Designing a nanobody against a bacterial DUF4143 domain-containing protein

An isoleucine on a strand of the target, a bacterial DUF4143 domain-containing protein, stood out because two loops of the starting nanobody met on it. All the structures and binding outcomes described here came from computation, and none was measured.

Target sequence: MISRYGKTNEKILSPKKVYVADLGIKNLFTGFRDKGSSFENYVYTKIKNKDPHYIYENGIEIDFITSDKTIIEVKYNSDFNAKQKALFESFSENEKIIIKNIHDIEMLNN

Starting nanobody: QVQLVESGGSLVQPGGSLRLSCAASGRPLSNFTVGWFRQAPGKEREFVAAIVVISGVTNYADSAKGRFTLSRDNTKNTVYLQMNSLKPDDTAVYYCAAIGFNALYRKESSYAYWGQGTQVTVSS

Predicted starting complex, target first:
Amino acid sequence: MISRYGKTNEKILSPKKVYVADLGIKNLFTGFRDKGSSFENYVYTKIKNKDPHYIYENGIEIDFITSDKTIIEVKYNSDFNAKQKALFESFSENEKIIIKNIHDIEMLNN
Amino acid sequence: QVQLVESGGSLVQPGGSLRLSCAASGRPLSNFTVGWFRQAPGKEREFVAAIVVISGVTNYADSAKGRFTLSRDNTKNTVYLQMNSLKPDDTAVYYCAAIGFNALYRKESSYAYWGQGTQVTVSS
Repeated sequence: MISRYGKTNEKILSPKKVYVADLGIKNLFTGFRDKGSSFENYVYTKIKNKDPHYIYENGIEIDFITSDKTIIEVKYNSDFNAKQKALFESFSENEKIIIKNIHDIEMLNN
Repeated sequence: QVQLVESGGSLVQPGGSLRLSCAASGRPLSNFTVGWFRQAPGKEREFVAAIVVISGVTNYADSAKGRFTLSRDNTKNTVYLQMNSLKPDDTAVYYCAAIGFNALYRKESSYAYWGQGTQVTVSS
């Protein structure tokens, strides 16, 4: 489960996002015909020890920001729309990663 | 595996414009993030801008925002840096760099492949 990125009130008062911790890894590999939410959950399992939060501003969501301020967006068979692209790009001082496929997930640990 | 060659550097007057090119051979840039760095005499190499080629998502250093624009031409396997409103402080050797990962990295140590550089001189 992850909270919204921000000050304490934003973390507490905003909805939590729920992810499966472990069992999804084998199912993701065997069922990669699966939906983007399963793919996003697999990314979560790779970064869960980095205290990830989601970014939410003005109805626009970005998947993860980790404790070292790296921003990670998962784009399985999808692209940024203009508003999300603008929000993502507005974090100019942050390292930013876009995960589109399983190869990109493997690069997270390199 | 991929070779990068910069071009387009020249002498320009303050307020002028230049377009730098980063042409790649060996592999398509569509699988890469391309970054631009610059090094002025006596200074460390610094980040200028980066583009995730397949998505077109960019990041610009504060010194480049509003004046520099990244673009790409996949048919020529080339990334461009359009530099407008040039200042003497922009004088440097400009390098393109690439990594086979969709990441807008700002650190030069994160990039695996480097060109040889192209000199930009802004002088009145």

That isoleucine was Ile98, with residues counted sequentially along each chain rather than by an antibody scheme. The nanobody's CDR3 loop paired with the target backbone at Lys96 and Ile98, while CDR2 rested against the helix bearing target Lys85, Phe88 and Glu89. Each round changed the parent sequence, meaning the best nanobody so far.

Round 1. Together, p.Gly56Ala and p.Phe101Lys were predicted to be tolerated, and the parent sequence stayed. Ala56 kept the backbone hydrogen bond to target Lys85. In CDR3, Phe101 had covered target Ile97, Ile99, Asp104 and Met107, whereas lysine packed only against Met107, so an aromatic ring seemed dispensable.

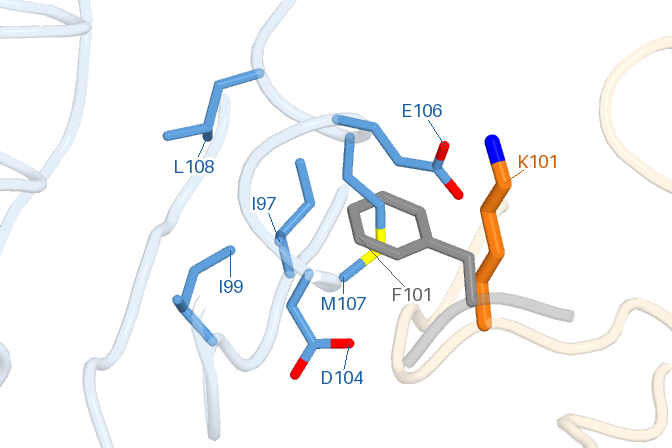
The p.Phe101Lys change beside target Ile97, Ile99, Asp104 and Met107, with the old side chain gray, the new one orange and target residues blue. Dashes in these pictures mark polar contacts in a single prediction; only those that persist from model to model count as bonds in the text.

Round 2. With p.Asn102Tyr and p.Ser110Arg, the modelled interface improved, and both were carried forward. Tyr102 preserved the backbone pairing with target Ile98 and traded a hydrogen bond to Asp104 for packing against Lys100 and Asp104. Arg110 formed a salt bridge with target Glu95, where serine had made no steady contact. Either CDR3 change could have helped.

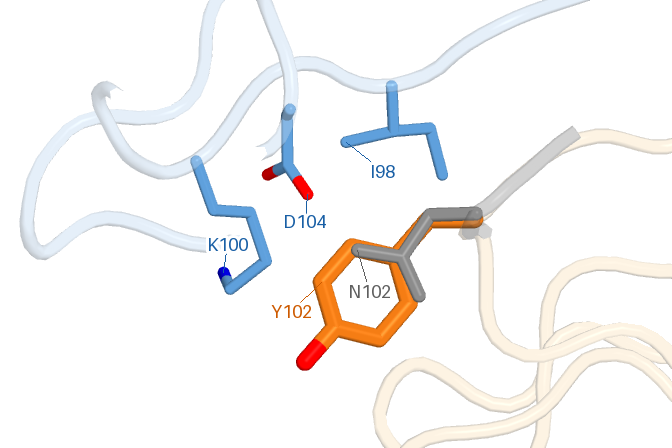
The p.Asn102Tyr change with target Ile98, Lys100 and Asp104.

Round 3. Combining p.Pro28Thr and p.Phe101Gly made predicted binding much weaker, and both were discarded. Position 28, in CDR1, had no steady target contact before or after. Gly101 merely grazed target Met107, and Arg110 lost its salt bridge. Removing the ring may have been costly in this parent sequence, though an indirect effect of losing the proline remained possible.

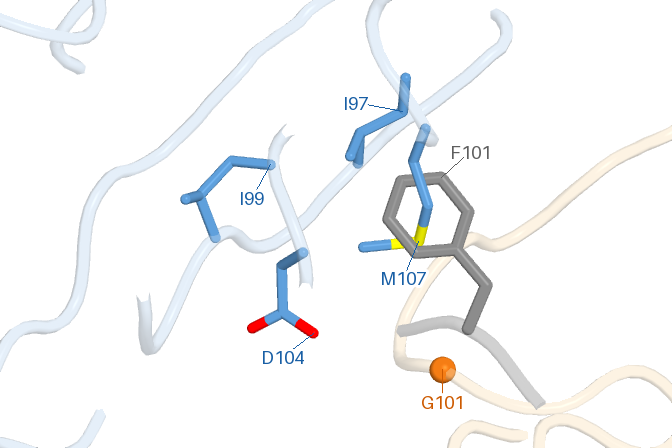
The p.Phe101Gly change with target Ile97, Ile99, Asp104 and Met107.

Round 4. The pair p.Tyr102Val and p.Leu104Lys was predicted to be severely damaging and was dropped. The original residues had paired with the backbone of target Ile98 and Lys96. The variant could not be placed reliably, so its contacts were unknown, but a lysine beside target Lys96 might have been repelled.

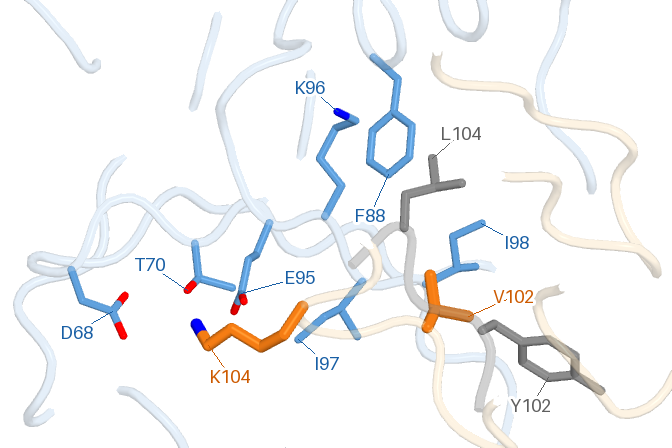
The p.Tyr102Val and p.Leu104Lys changes, laid onto the parent's pose, near target Lys96, Ile97 and Ile98.

Round 5. Introducing p.Gly56Lys, p.Val57Ser and p.Tyr105Gly was expected to reduce affinity sharply, so none was kept. Again no dependable binding geometry emerged. Val57 had nestled among target Phe80, Lys85, Phe88 and Glu89, a largely nonpolar hollow probably ill suited to serine. Glycine also removed the ring that had lain on target Glu95, and Lys56 put a positive charge near target Lys85.

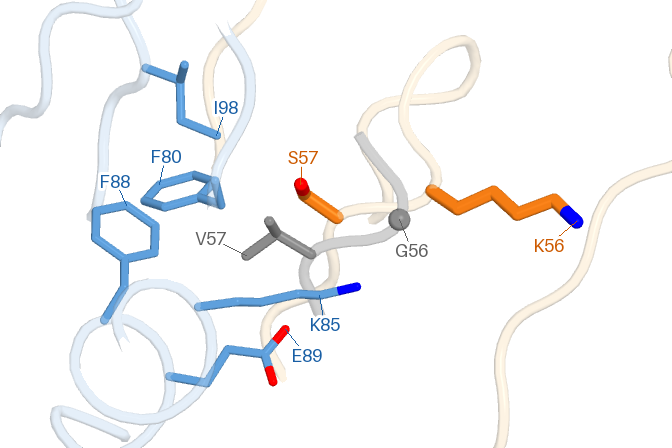
The p.Val57Ser and p.Gly56Lys changes near target Phe80, Lys85, Phe88 and Glu89.

Round 6. After p.Thr58Ala and p.Arg110Tyr, the modelled interface deteriorated greatly, and the parent sequence stood. Ala58 retained the backbone hydrogen bond to target Glu89 but lacked the hydroxyl for a second one. Tyr110 gave up the salt bridge to target Glu95, and Phe101 lost much of its packing. The cost could not be assigned to one change.

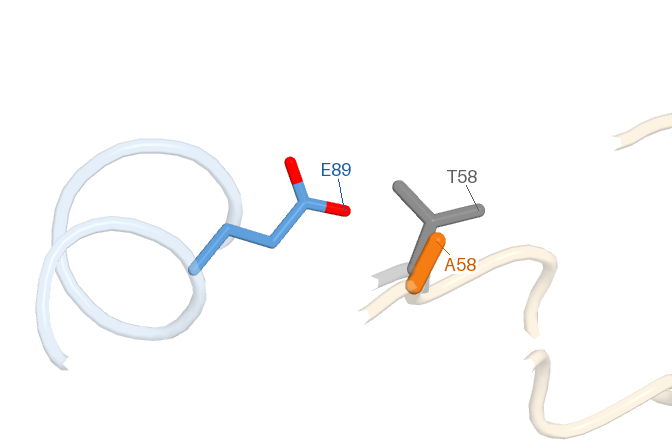
The p.Thr58Ala change with target Glu89.

Round 7. The trio p.Thr33Ser, p.Val57Ile and p.Tyr105Phe was predicted to boost binding and entered the parent sequence. Position 33 made no steady target contact, and Ile57 filled the same hollow as valine with one more carbon. Phe105 extended the packing from target Glu95 to Ile97 and Met107, while Phe101 withdrew from Ile97 and Ile99. Better nonpolar coverage was one plausible explanation.

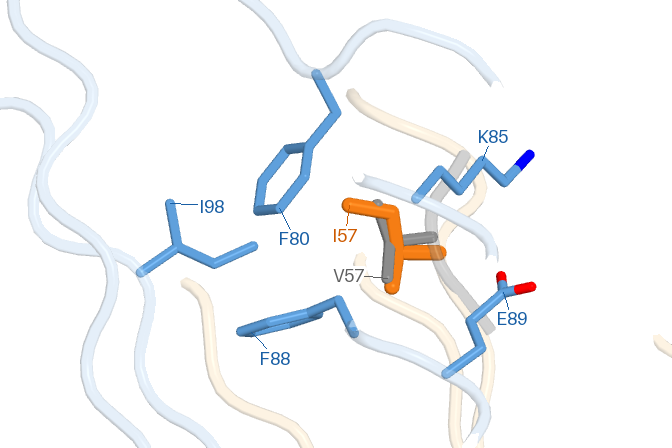
The p.Val57Ile change among target Phe80, Lys85, Phe88, Glu89 and Ile98.

Round 8. Predicted binding was weaker with p.Gly56Asp, p.Asn59Ser and p.Tyr102Phe, which were set aside. Asp56 restored a backbone bond to target Lys85 that had lapsed in round 7, and Phe102 matched the contacts of tyrosine. The shorter Ser59, however, lost the hydrogen bond to the backbone of target Ser92 and most packing on Ser92 and Lys96, making it the likeliest cause.

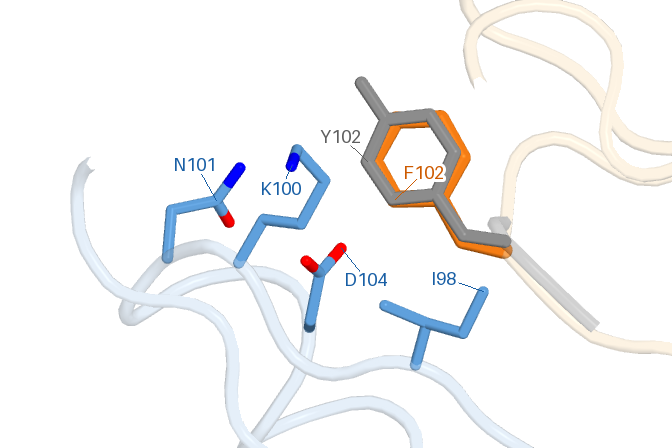
The p.Tyr102Phe change with target Ile98, Lys100 and Asp104.

Round 9. Pairing p.Gly56Tyr with p.Phe101Gly was expected to enhance affinity, and both were adopted. Tyr56 regained the backbone bond to target Lys85, and Arg110 bonded to the backbone of target Met107, although Thr58 lost its side-chain bond to target Glu89. Gly101 shed nearly all the ring's contacts, much as in round 3. This time Phe105 covered target Ile97 and Met107, which may have made the ring at 101 redundant.

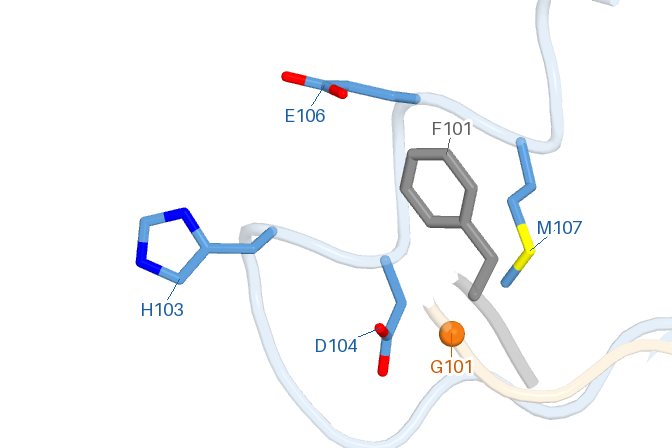
The p.Phe101Gly change with target His103, Asp104 and Met107.

Round 10. With p.Tyr56Phe, p.Arg106Leu and p.Arg110Lys, predicted binding held level, as did the parent sequence. Phe56 kept its backbone bond. In CDR3, Leu106 gave up arginine's salt bridge to target Glu93 and hydrogen bond to Ser92, but packed along Glu93, Asn94 and Glu95. Lys110 formed a salt bridge with target Glu95, so gains may have offset losses.

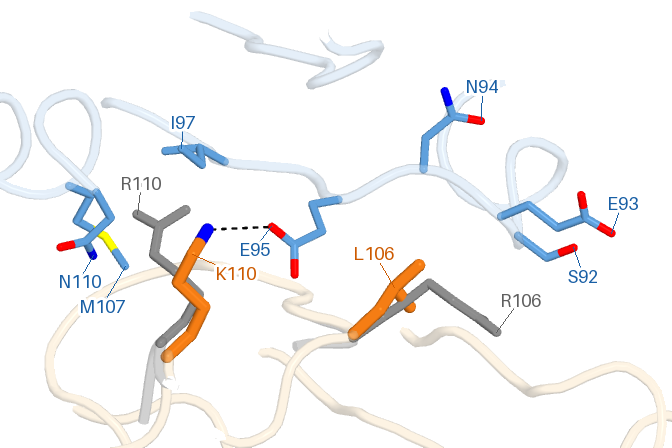
The p.Arg106Leu and p.Arg110Lys changes near target Glu93, Asn94, Glu95 and Asn110.

Round 11. The set p.Thr58Ser, p.Asn59Gly and p.Tyr102Trp was predicted to diminish binding greatly and was not kept. Ser58 held the backbone bond to target Glu89, while Trp102 stayed on target Ile98 and Lys100 but left Asp104. Gly59 lost its hold on target Ser92. As in round 8, shortening Asn59 accompanied a decline, though neither round isolated it.

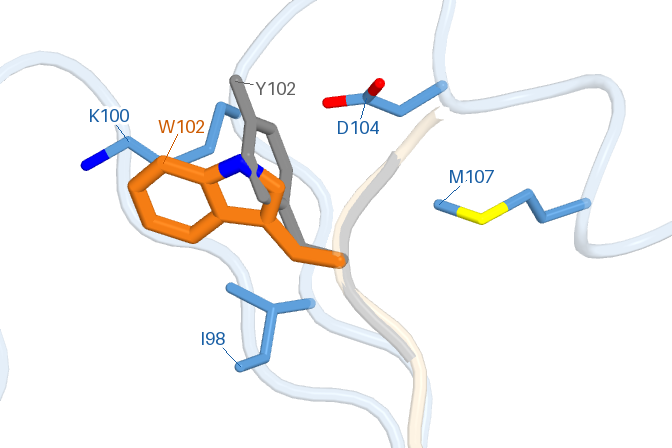
The p.Tyr102Trp change with target Ile98, Lys100 and Asp104.

Round 12. Adding p.Ser55Asp and p.Lys107Arg was predicted to be neutral, so neither was retained. In CDR2, Ser55 had only brushed target Lys85, whereas Asp55 bridged to target Lys100 but approached the like-charged Asp79. In CDR3, Arg107 added a salt bridge to lysine's backbone bond and packing with target Glu95. Exposed ion pairs often yield little because water competes for them.

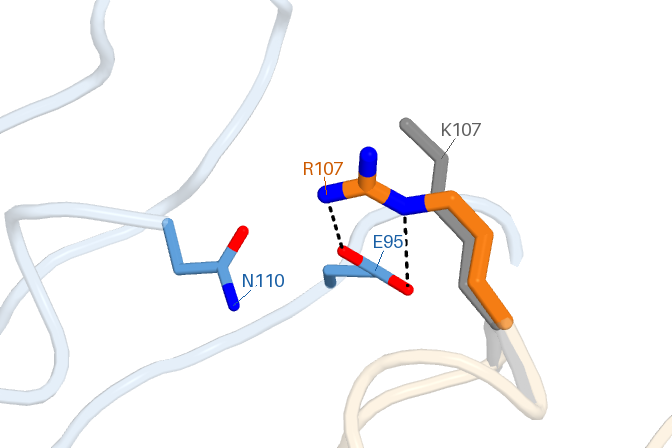
The p.Lys107Arg change with target Glu95 and Asn110.

Round 13. The modelled interface rated about the same after p.Tyr56Val and p.Lys107Arg, and the parent sequence remained. Val56 still bonded to target Lys85 through its backbone, suggesting that no ring was needed there. Arg107 bridged to target Glu95 and reached the backbone of Asn110, without evident benefit.

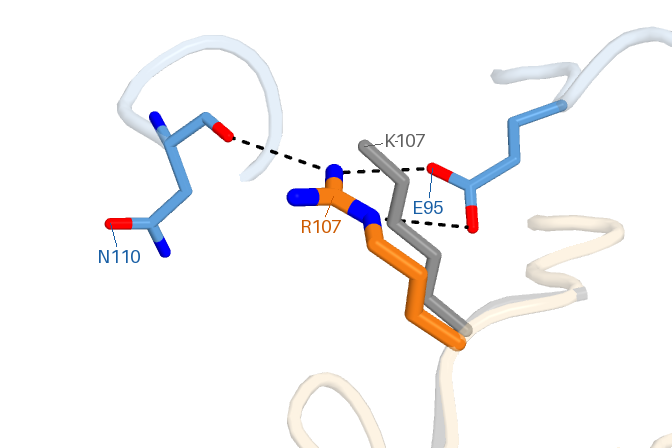
The p.Lys107Arg change beside target Glu95 and Asn110.

Round 14. The changes p.Ser55Asp, p.Ile57Val and p.Phe105Tyr were expected to leave affinity essentially unchanged and were not adopted. Asp55 again sat near target Lys100 and Asp79. Val57 and Tyr105 reversed two changes from round 7 yet kept the parent's contacts, including Tyr105 on target Ile97 and Met107. Either residue of each pair therefore seemed to fit.

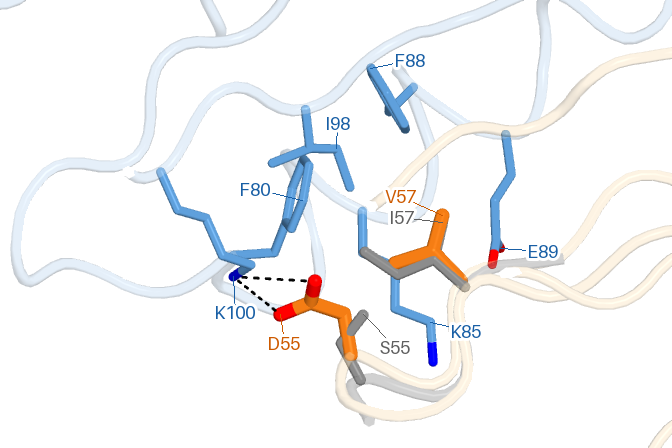
The p.Ile57Val and p.Ser55Asp changes near target Phe80, Lys85, Phe88 and Lys100.

Round 15. Predicted binding hardly moved with p.Ile99Val and p.Lys107Arg, leaving the parent sequence in place. Nanobody position 99, in CDR3, had no steady target contact in either form. Both Arg107 and Arg110 bridged to target Glu95, but the extra charge pairing again brought no clear gain.

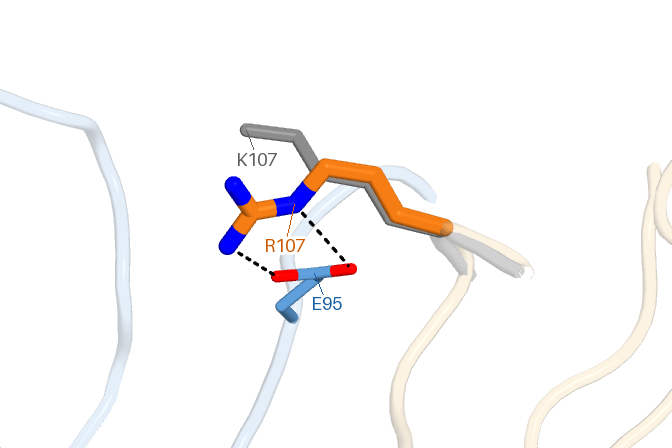
The p.Lys107Arg change with target Glu95.

Round 16. Both p.Ile54Ser and p.Ser55Asp, made together, were predicted to be tolerated but were not carried forward. Ser54 lightly touched target Lys100, where isoleucine had made no steady contact. Asp55 bridged to that lysine without crowding target Asp79, so repulsion alone probably did not explain its earlier lack of benefit.

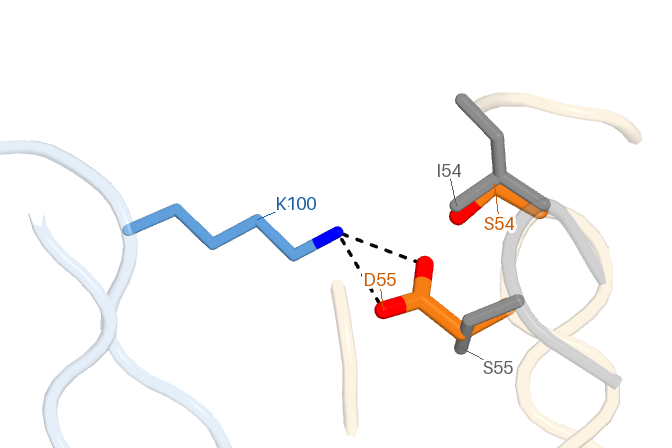
The p.Ser55Asp and p.Ile54Ser changes with target Lys100.

Round 17. Combining p.Tyr56Val with p.Arg106Leu left expected affinity, and the parent sequence, where they were. Val56 and Leu106 kept their backbone bonds to target Lys85 and Glu95, respectively. Leucine again packed along the target loop from Glu93 to Glu95, suggesting that arginine's charge was optional.

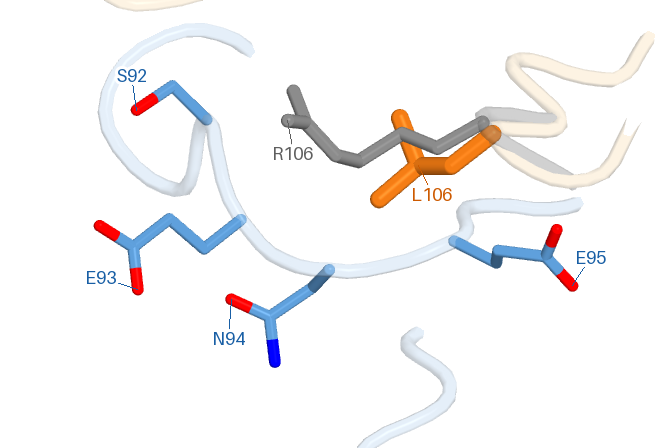
The p.Arg106Leu change with target Ser92, Glu93, Asn94 and Glu95.

Round 18. With p.Tyr102Ser and p.Arg110Tyr, predicted binding was comparable, and neither was kept. Ser102 preserved the pairing with target Ile98 and replaced ring packing on Lys100 and Asp104 with a hydrogen bond to Lys100. Tyr110 exchanged the bond to target Met107 for packing on Glu95 and Asn110. Neither tyrosine at 102 nor arginine at 110 appeared essential in this parent sequence.

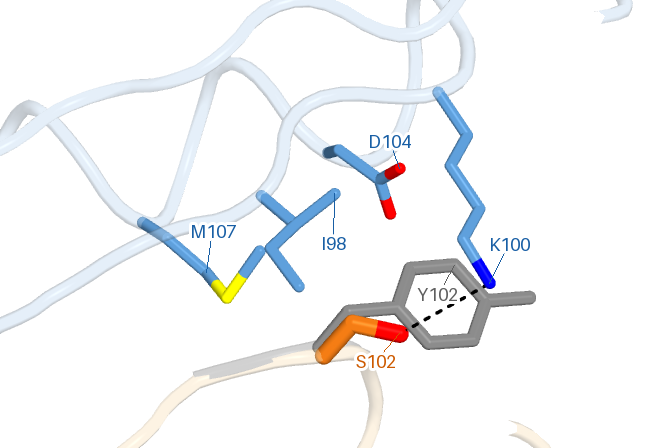
The p.Tyr102Ser change with target Ile98, Lys100 and Asp104.

The best design came from round 9, with a confidently modelled interface and much stronger predicted binding than the start. It carried p.Thr33Ser, p.Gly56Tyr, p.Val57Ile, p.Phe101Gly, p.Asn102Tyr, p.Tyr105Phe and p.Ser110Arg.

Final nanobody: QVQLVESGGSLVQPGGSLRLSCAASGRPLSNFSVGWFRQAPGKEREFVAAIVVISYITNYADSAKGRFTLSRDNTKNTVYLQMNSLKPDDTAVYYCAAIGGYALFRKESRYAYWGQGTQVTVSS

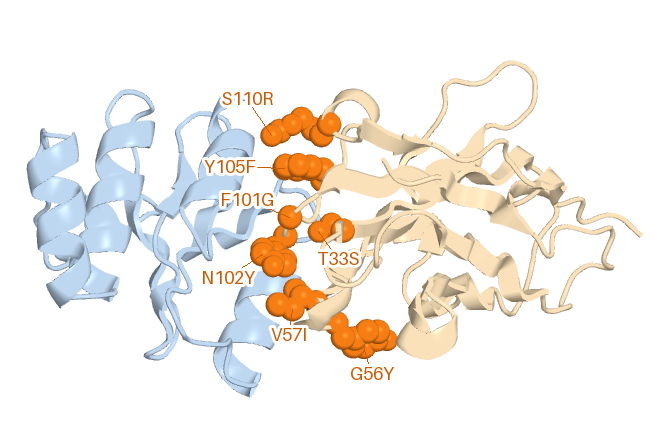
The whole final complex, with the target pale blue, the nanobody pale orange and side chains that differ from the start as orange spheres.

For this target, the predictions favored a CDR3 whose positions 102 and 104 paired with the backbone of target Ile98 and Lys96, with tyrosine or serine at 102, leucine at 104 and an aromatic ring at 105 over target Ile97 and Met107. In CDR2 they favored isoleucine or valine at 57 against target Phe80 and Phe88, Thr58 beside target Glu89 and Asn59 on target Ser92. Nanobody positions 56, 106 and 110 accepted varied side chains, and further salt bridges from 55 or 107 offered no predicted gain. The changes to avoid, all seen only in combinations, were serine at 57, shorter residues at 58 or 59, valine at 102 with lysine at 104, glycine at 105, and glycine at 101 before another ring covered its patch.